The starting design is a nanobody (VHH) for which modelling finds no reliable placement on its target, the nucleoid-associated protein FD146_2238 from Chloroflexota. All structures and outcomes here come from computed predictions of the interface, not from measurements.

The target sequence is: MAKGFNRPAGGGQGGMMQQLQRLQQQMAEGQEKLAQETVTATAGGGAVKVTMTGDQKCQSVTIDPALLKDADAEMLQDLVLAAVNLALDQSRELQEKVMGPLAGGLPF

The starting binder sequence is: EVQLVESGGGLVQPGGSLTLSCAASGFTFSDYDMAWYRQAPGKKRELVAFISPDGNARYMKSVKGRFTISRDNAKNSVYLQMNSLRAEDTAVYYCAASNYNTGEDYWGQGTLVTVSS

The two are predicted to dock like this:
């Protein structure tokens, strides 16, 4: 139940409160979507892949056995670092895609 | 309509040299991490070398010092210069591309390199 301010003819606060409540619900739905949607970033020609949610929870790291046969530790470290940083960037982009329009839609 | 087309494979004697080329189309090449893989008969595919969009190259131990990966972003091409070839380098060589920002992978059909006396 919305708590409304009822003012004479010069104020539209009831309509603004309804819009604020709808936006808050849309933002909550966006946050739930971000927790469920994923992005996948890769490095080394796909030899390392990192899957991350839109709210930046890492779900999996996949390392192609083709890498492990002959890679040294420095190469593996560089590829994991690159893939993690790319996944973080993609997660931020997903967050902007999902939440960006909602953040710009606030009424006064 | 992404395409990766390898060329330059063939028969070569031990100690010889070959240059593999991979021509890319259908994507913004400068956004892609490029790599060469190889698969010998009866063996699992293995990574050979890769090169970042800005030209930073890395090599597996078995080929370091003998192979050089390079890219030409203006020609949408990646190359593998193979020197001091050995019998164990015999394989189908595959060009691969991975998008730095999306994680999309693309593969070529491969080119055969045979090192035999």

Residues are numbered sequentially along each chain, not by an antibody scheme. Each candidate is made from the current lead, initially the starting design, and compared with it.

What are D33->E and Y100->H together likely to do to binding? Likely nothing. The candidate does settle on the target: E33 in CDR1 lies against target G44 and G45 and hydrogen-bonds to their backbone, while H100 in CDR3 rests on target L86. These contacts bring no clear advantage, so the starting design stays.

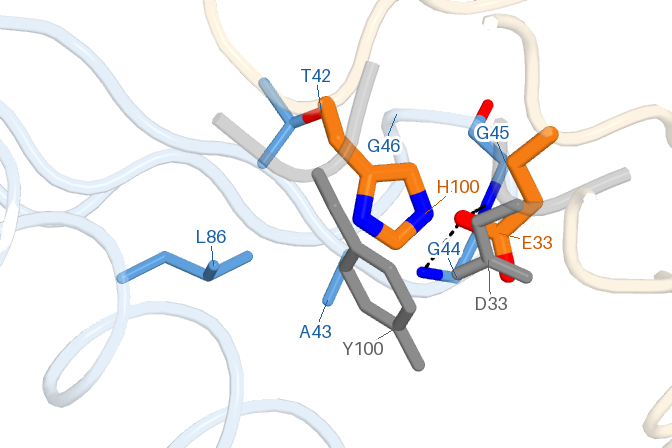
D33->E and Y100->H near target T42 to G46 and L86, with old side chains gray, new ones orange and target residues blue. Only one of the repeated predictions is pictured each time, with dashes for its possible hydrogen bonds; the text follows the consensus of the predictions, so the two can differ.

Does pairing D33->E with G103->I render the binder less effective at binding the target? Yes, it is predicted to be less effective, and both mutations are dropped. Isoleucine adds bulk and restricts the backbone where CDR3 has a flexible glycine, but neither design has a dependable pose, so contacts cannot explain the loss.

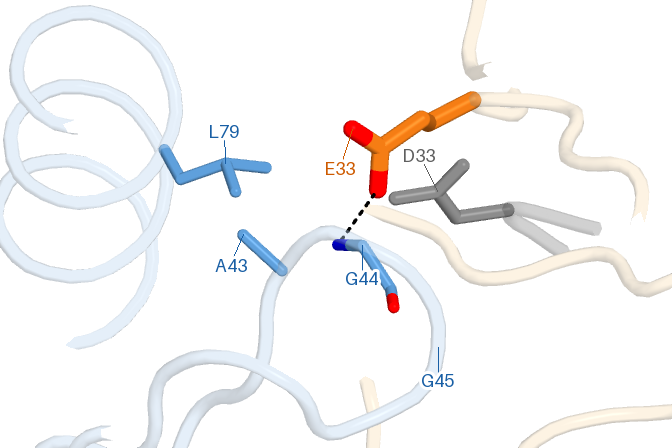
D33->E beside target A43, G44, G45 and L79.

What is the net effect on binding when the current lead takes on F50->Y and Y100->F? A predicted net gain, and this candidate becomes the current lead. The binder now has a defined position. Y50 in CDR2 lies against target M75 and L79 and hydrogen-bonds to D78, while F100 meets A82 further along the same target helix. Both rings find nonpolar surface, which plausibly helps, though neither mutation can be credited alone.

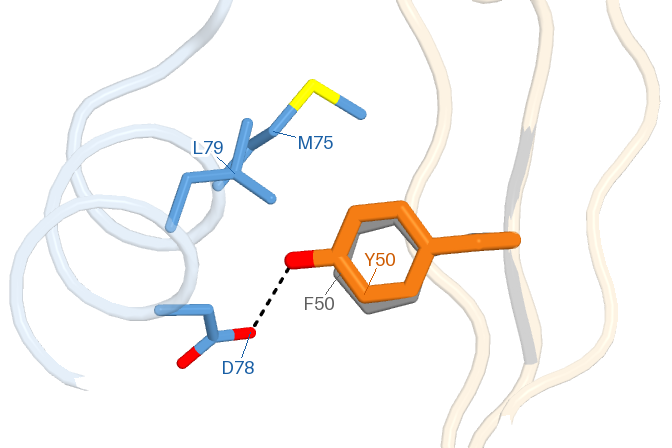
F50->Y near target M75, D78 and L79, with the old binder laid onto the new pose.

What's the binding outcome of S98->E? A predicted improvement, which is carried forward. Serine at this CDR3 position makes no lasting contact, whereas glutamate hydrogen-bonds to the backbone of target G45. Binder W107 also comes to rest on that glycine. Glycines leave a loop's backbone accessible, and the longer side chain probably helps by reaching it.

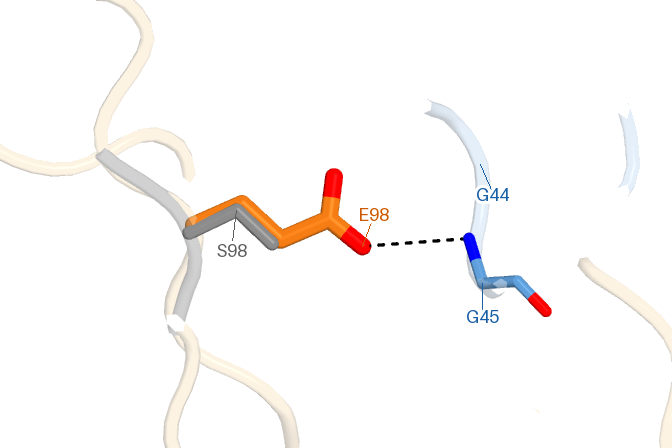
S98->E beside target G44 and G45.

What are Y59->R and G103->R likely to do to binding? Likely diminish it, so neither is kept. Position 59 in CDR2 only grazes target M75 with either residue. Where G103 just brushes target L86, R103 lies against L86 and Q90 and forms a salt bridge with E93. The added contacts do not explain the loss. Giving up glycine's flexibility may be costly, but the paired change leaves that uncertain.

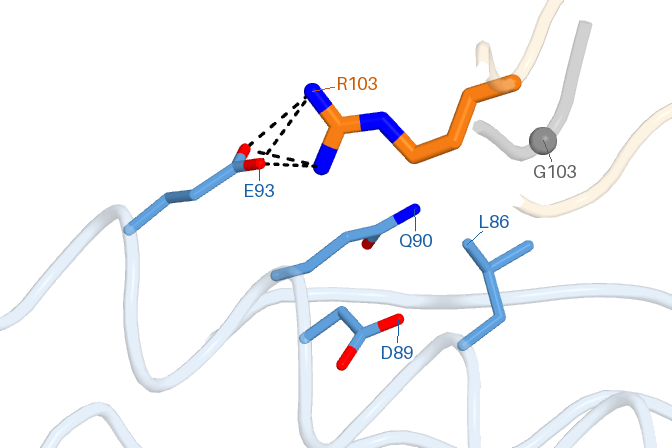
G103->R near target L86, D89, Q90 and E93.

Does Y50->F make the binder less effective? No; it is predicted to be about equally effective, and the current lead keeps Y50. Removing the hydroxyl removes the hydrogen bond to target D78, but the ring still sits against M75, D78 and L79. That bond therefore seems dispensable, which suggests that Y100->F mattered more in the earlier pair.

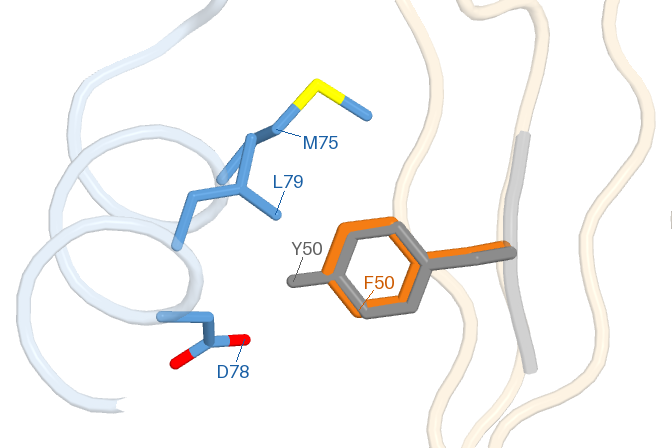
Y50->F beside target M75, D78 and L79.

What is the net effect of altering the current lead with Y59->F? No net effect is predicted, and the mutation is left behind. Either ring only skims target M75, so the tyrosine hydroxyl appears to do little at this edge of the interface.

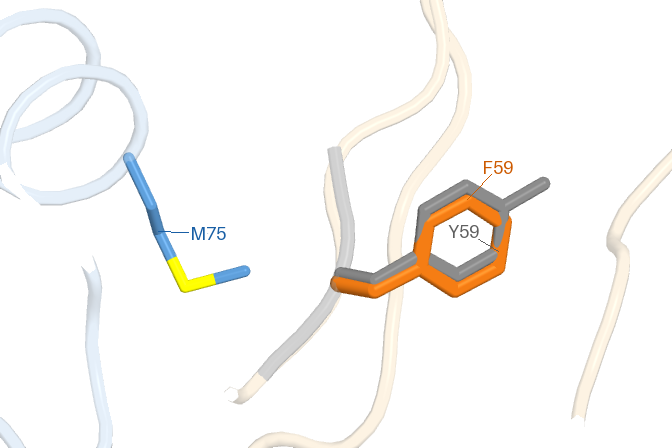
Y59->F near target M75.

What's the binding outcome of Y50->R? A computed improvement, and R50 joins E98 and F100 in the current lead. Arginine keeps the packing against target M75 and L79, presumably through the nonpolar stretch of its side chain, while the hydrogen bond to D78 goes. Its positive charge may suit this acidic part of the target, but no salt bridge from R50 is seen, so the contacts alone do not account for the gain.

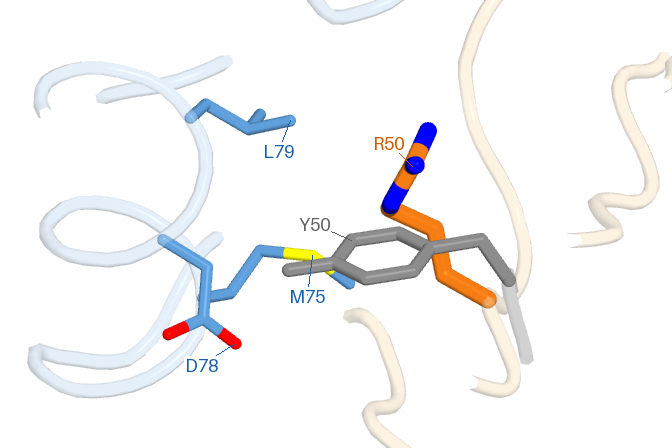
Y50->R beside target M75, D78 and L79.

What's N101->R likely to do to binding? Likely nothing, and N101 stays. Both residues at this CDR3 position make only glancing contact with target L86 and D89. Arginine could in principle pair with the aspartate, but no salt bridge forms in the model.

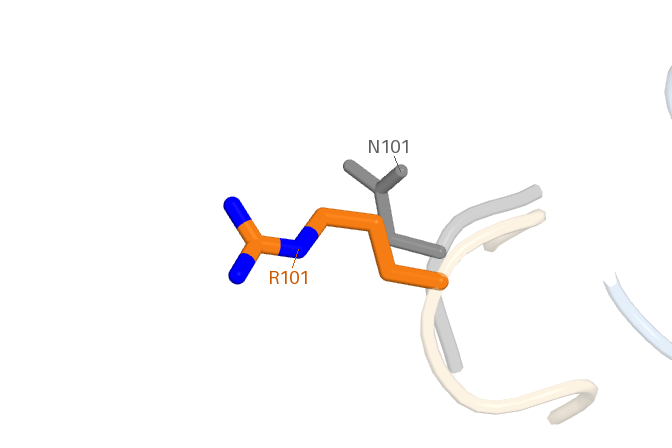
N101->R, with no target residue close enough to be drawn.

Does F100->M render the binder less effective? No; the modelled binding is about the same, and F100 is retained. Methionine covers target A82 as phenylalanine does. Alanine offers a small nonpolar surface, which a flexible hydrophobic chain apparently serves as well as a ring.

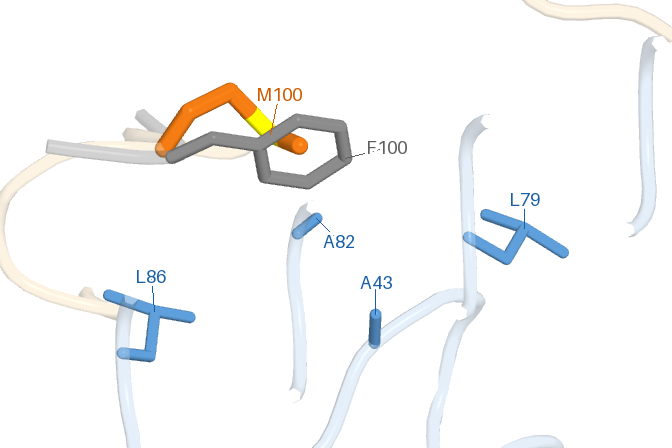
F100->M among target A43, L79, A82 and L86.

What is the net effect of combining R50->Y with N101->L? A large predicted loss in binding, and the pair is discarded. Y50 contacts target M75 and hydrogen-bonds to D78, but lacks arginine's packing against L79. L101, like asparagine, hardly reaches target L86 and D89. Undoing the favorable arginine mutation probably contributes, although leucine's share cannot be separated out.

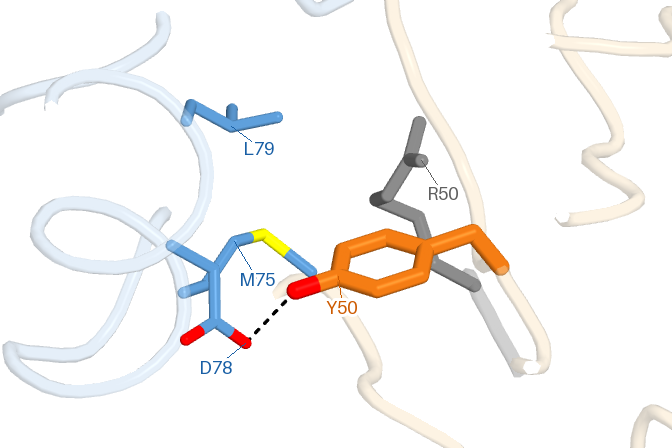
R50->Y beside target M75, D78 and L79.

What's the binding outcome of R58->N? A predicted reduction, so R58 stays. This CDR2 arginine lies along target E74 and M75 and forms a salt bridge with D78. The shorter, neutral asparagine keeps the M75 contact and hydrogen-bonds to D78, but loses E74 and the charge pairing. Binder R50 also slips off M75. New hydrogen bonds appear, from binder Y37 and E98 to the backbone of target G44 and from binder N56 to target D78, yet they seem not to make up the difference.

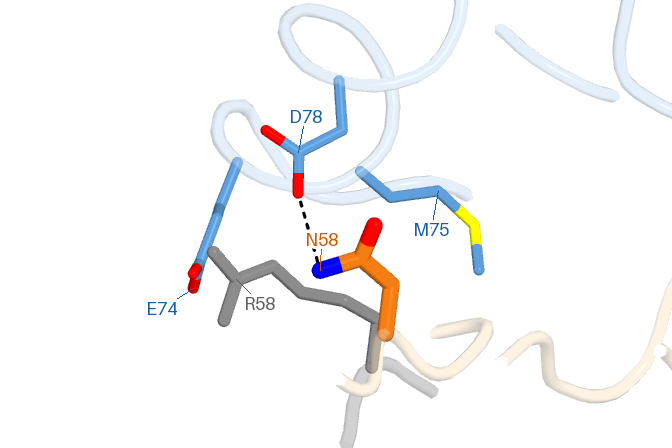
R58->N beside target E74, M75 and D78.

What are Y59->L and N101->V likely to do to binding? Likely nothing, and neither is adopted. Binder position 59 still only brushes target D72 and M75, as position 101 does target L86 and D89. Aliphatic side chains probably gain little where there is so little contact to bury them.

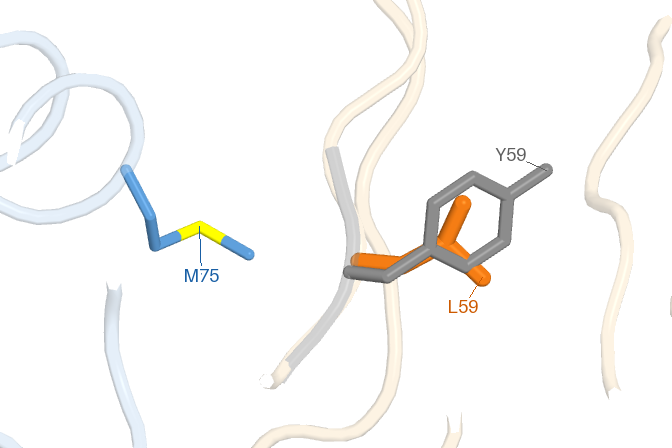
Y59->L near target M75.

Does N101->F leave the binder less effective? No; it is expected to bind about equally well, and the current lead is unchanged. Even a large ring stays at the fringe of target L86 and D89, just as asparagine does.

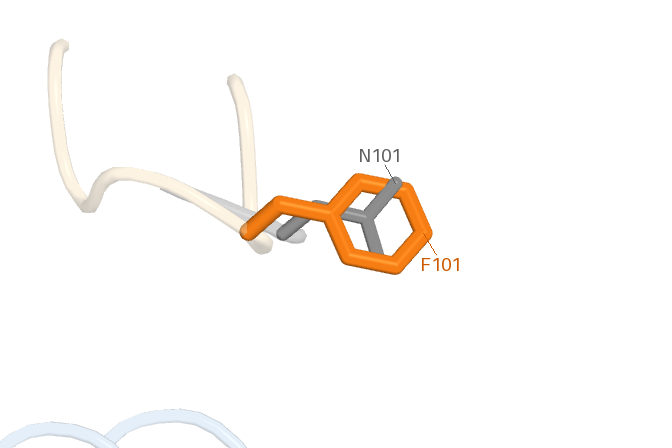
N101->F, with no target residue near enough to be shown.

What is the net effect on binding when the current lead is altered by R58->L? A large predicted loss, and the candidate is set aside. Leucine might suit target M75, but it cannot replace arginine's salt bridge with D78. The binder no longer has a reliable placement, so this explanation is inferred from the contacts that arginine makes.

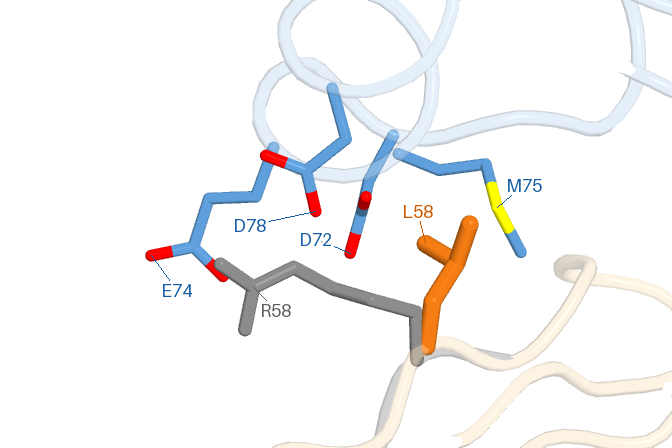
R58->L near target D72, E74, M75 and D78, with the variant laid onto the earlier design's pose.

What's the binding outcome of R58->Y? A steep predicted reduction, and the mutation is not kept. Arginine's contacts with target E74, M75 and D78 give way to an uncertain pose. Tyrosine offers size and a hydrogen-bond donor, but its rigid, uncharged ring seems a poor substitute for a flexible, positively charged chain.

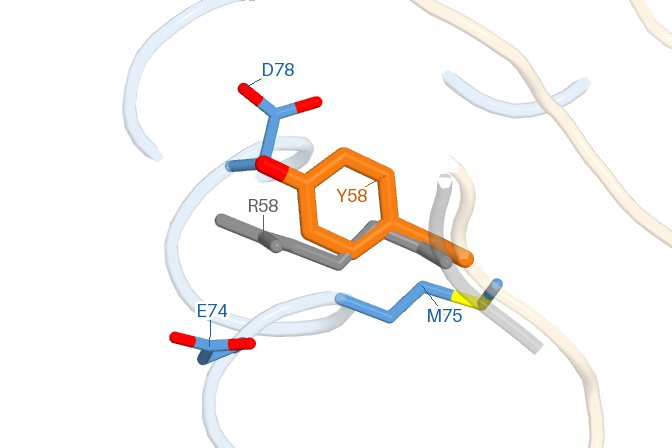
R58->Y beside target E74, M75 and D78.

What's E98->L likely to do to binding? Likely diminish it greatly, so E98 remains. In the current lead, E98 only lightly touches target G45. Leucine makes no lasting contact, although binder Y37 gains a hydrogen bond to the backbone of target G44. These small shifts do not explain so large a loss. One possibility is that the loop's exposed backbone favors a polar group long enough to approach it.

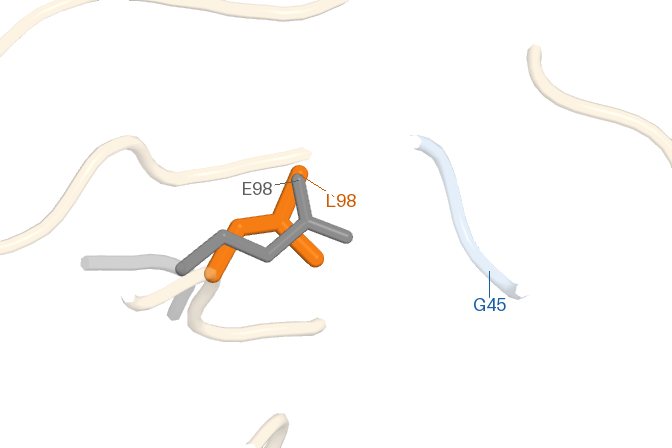
E98->L near target G45.

Does R58->I render the binder less effective? Yes, it is predicted to be far less effective, and isoleucine is not adopted. The model again cannot place the binder with confidence. A short, branched, nonpolar side chain probably cannot reproduce arginine's reach along target E74 and M75, and it has no charge to offer D78.

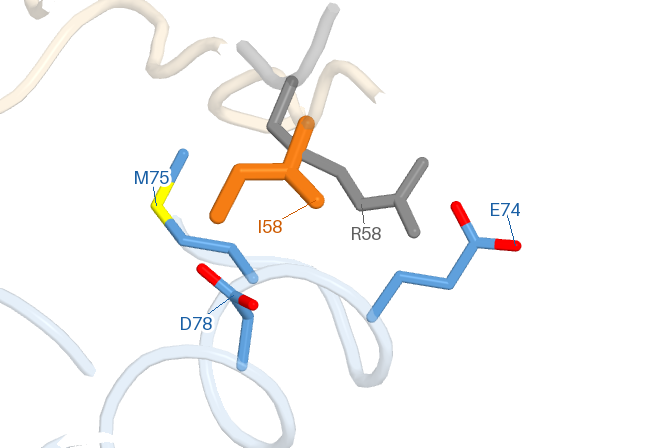
R58->I beside target E74, M75 and D78.

What is the net effect of R50->K? No net effect is predicted, and R50 is kept. Lysine preserves the packing against target M75 and L79 and adds a salt bridge with D78, while binder L47 gains contact with target L79. The extra contacts bring no clear benefit, which suggests that either long, positively charged side chain serves here.

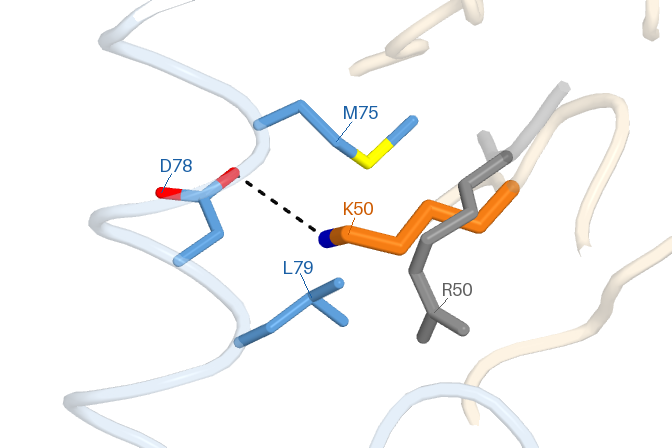
R50->K beside target M75, D78 and L79.

Which design comes out best overall? The one carrying F50->R, S98->E and Y100->F relative to the start. It is predicted to bind far better than the starting design, with moderate confidence in the modelled interface.

Its sequence is: EVQLVESGGGLVQPGGSLTLSCAASGFTFSDYDMAWYRQAPGKKRELVARISPDGNARYMKSVKGRFTISRDNAKNSVYLQMNSLRAEDTAVYYCAAENFNTGEDYWGQGTLVTVSS

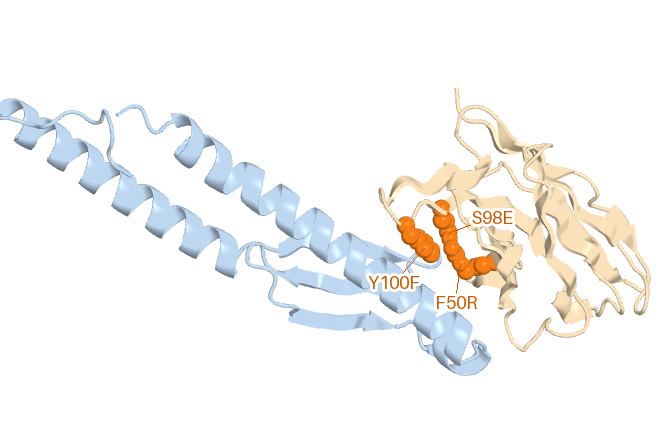
The whole final complex, with the target pale blue, the binder pale orange, and the side chains of R50, E98 and F100 as orange spheres.

What does this target want from a binder? The predictions favor long, positively charged CDR2 side chains against the target helix bearing E74, M75, D78 and L79, where acidic and nonpolar residues sit side by side. Binder position 58 prefers arginine to every replacement tried, and position 50 does best with arginine or lysine. In CDR3, they favor glutamate at 98, near target G45, and phenylalanine or methionine at 100, over target A82.

The framework supplies much of the remaining modelled interface, though no candidate tests it. Binder Y37 and W107 meet the target's glycine loop, binder L47 and M60 lie against target M75, and binder K61 and S62 hydrogen-bond to target D70. Binder K44 and K64 form salt bridges with target D64 and D72, respectively.

The predictions argue against uncharged residues at binder position 58 and leucine at 98. More tentatively, they disfavor bulky replacements for G103, which appear only alongside other mutations. Positions 59 and 101 lie at the margin, where none of the side chains tried brings a predicted gain.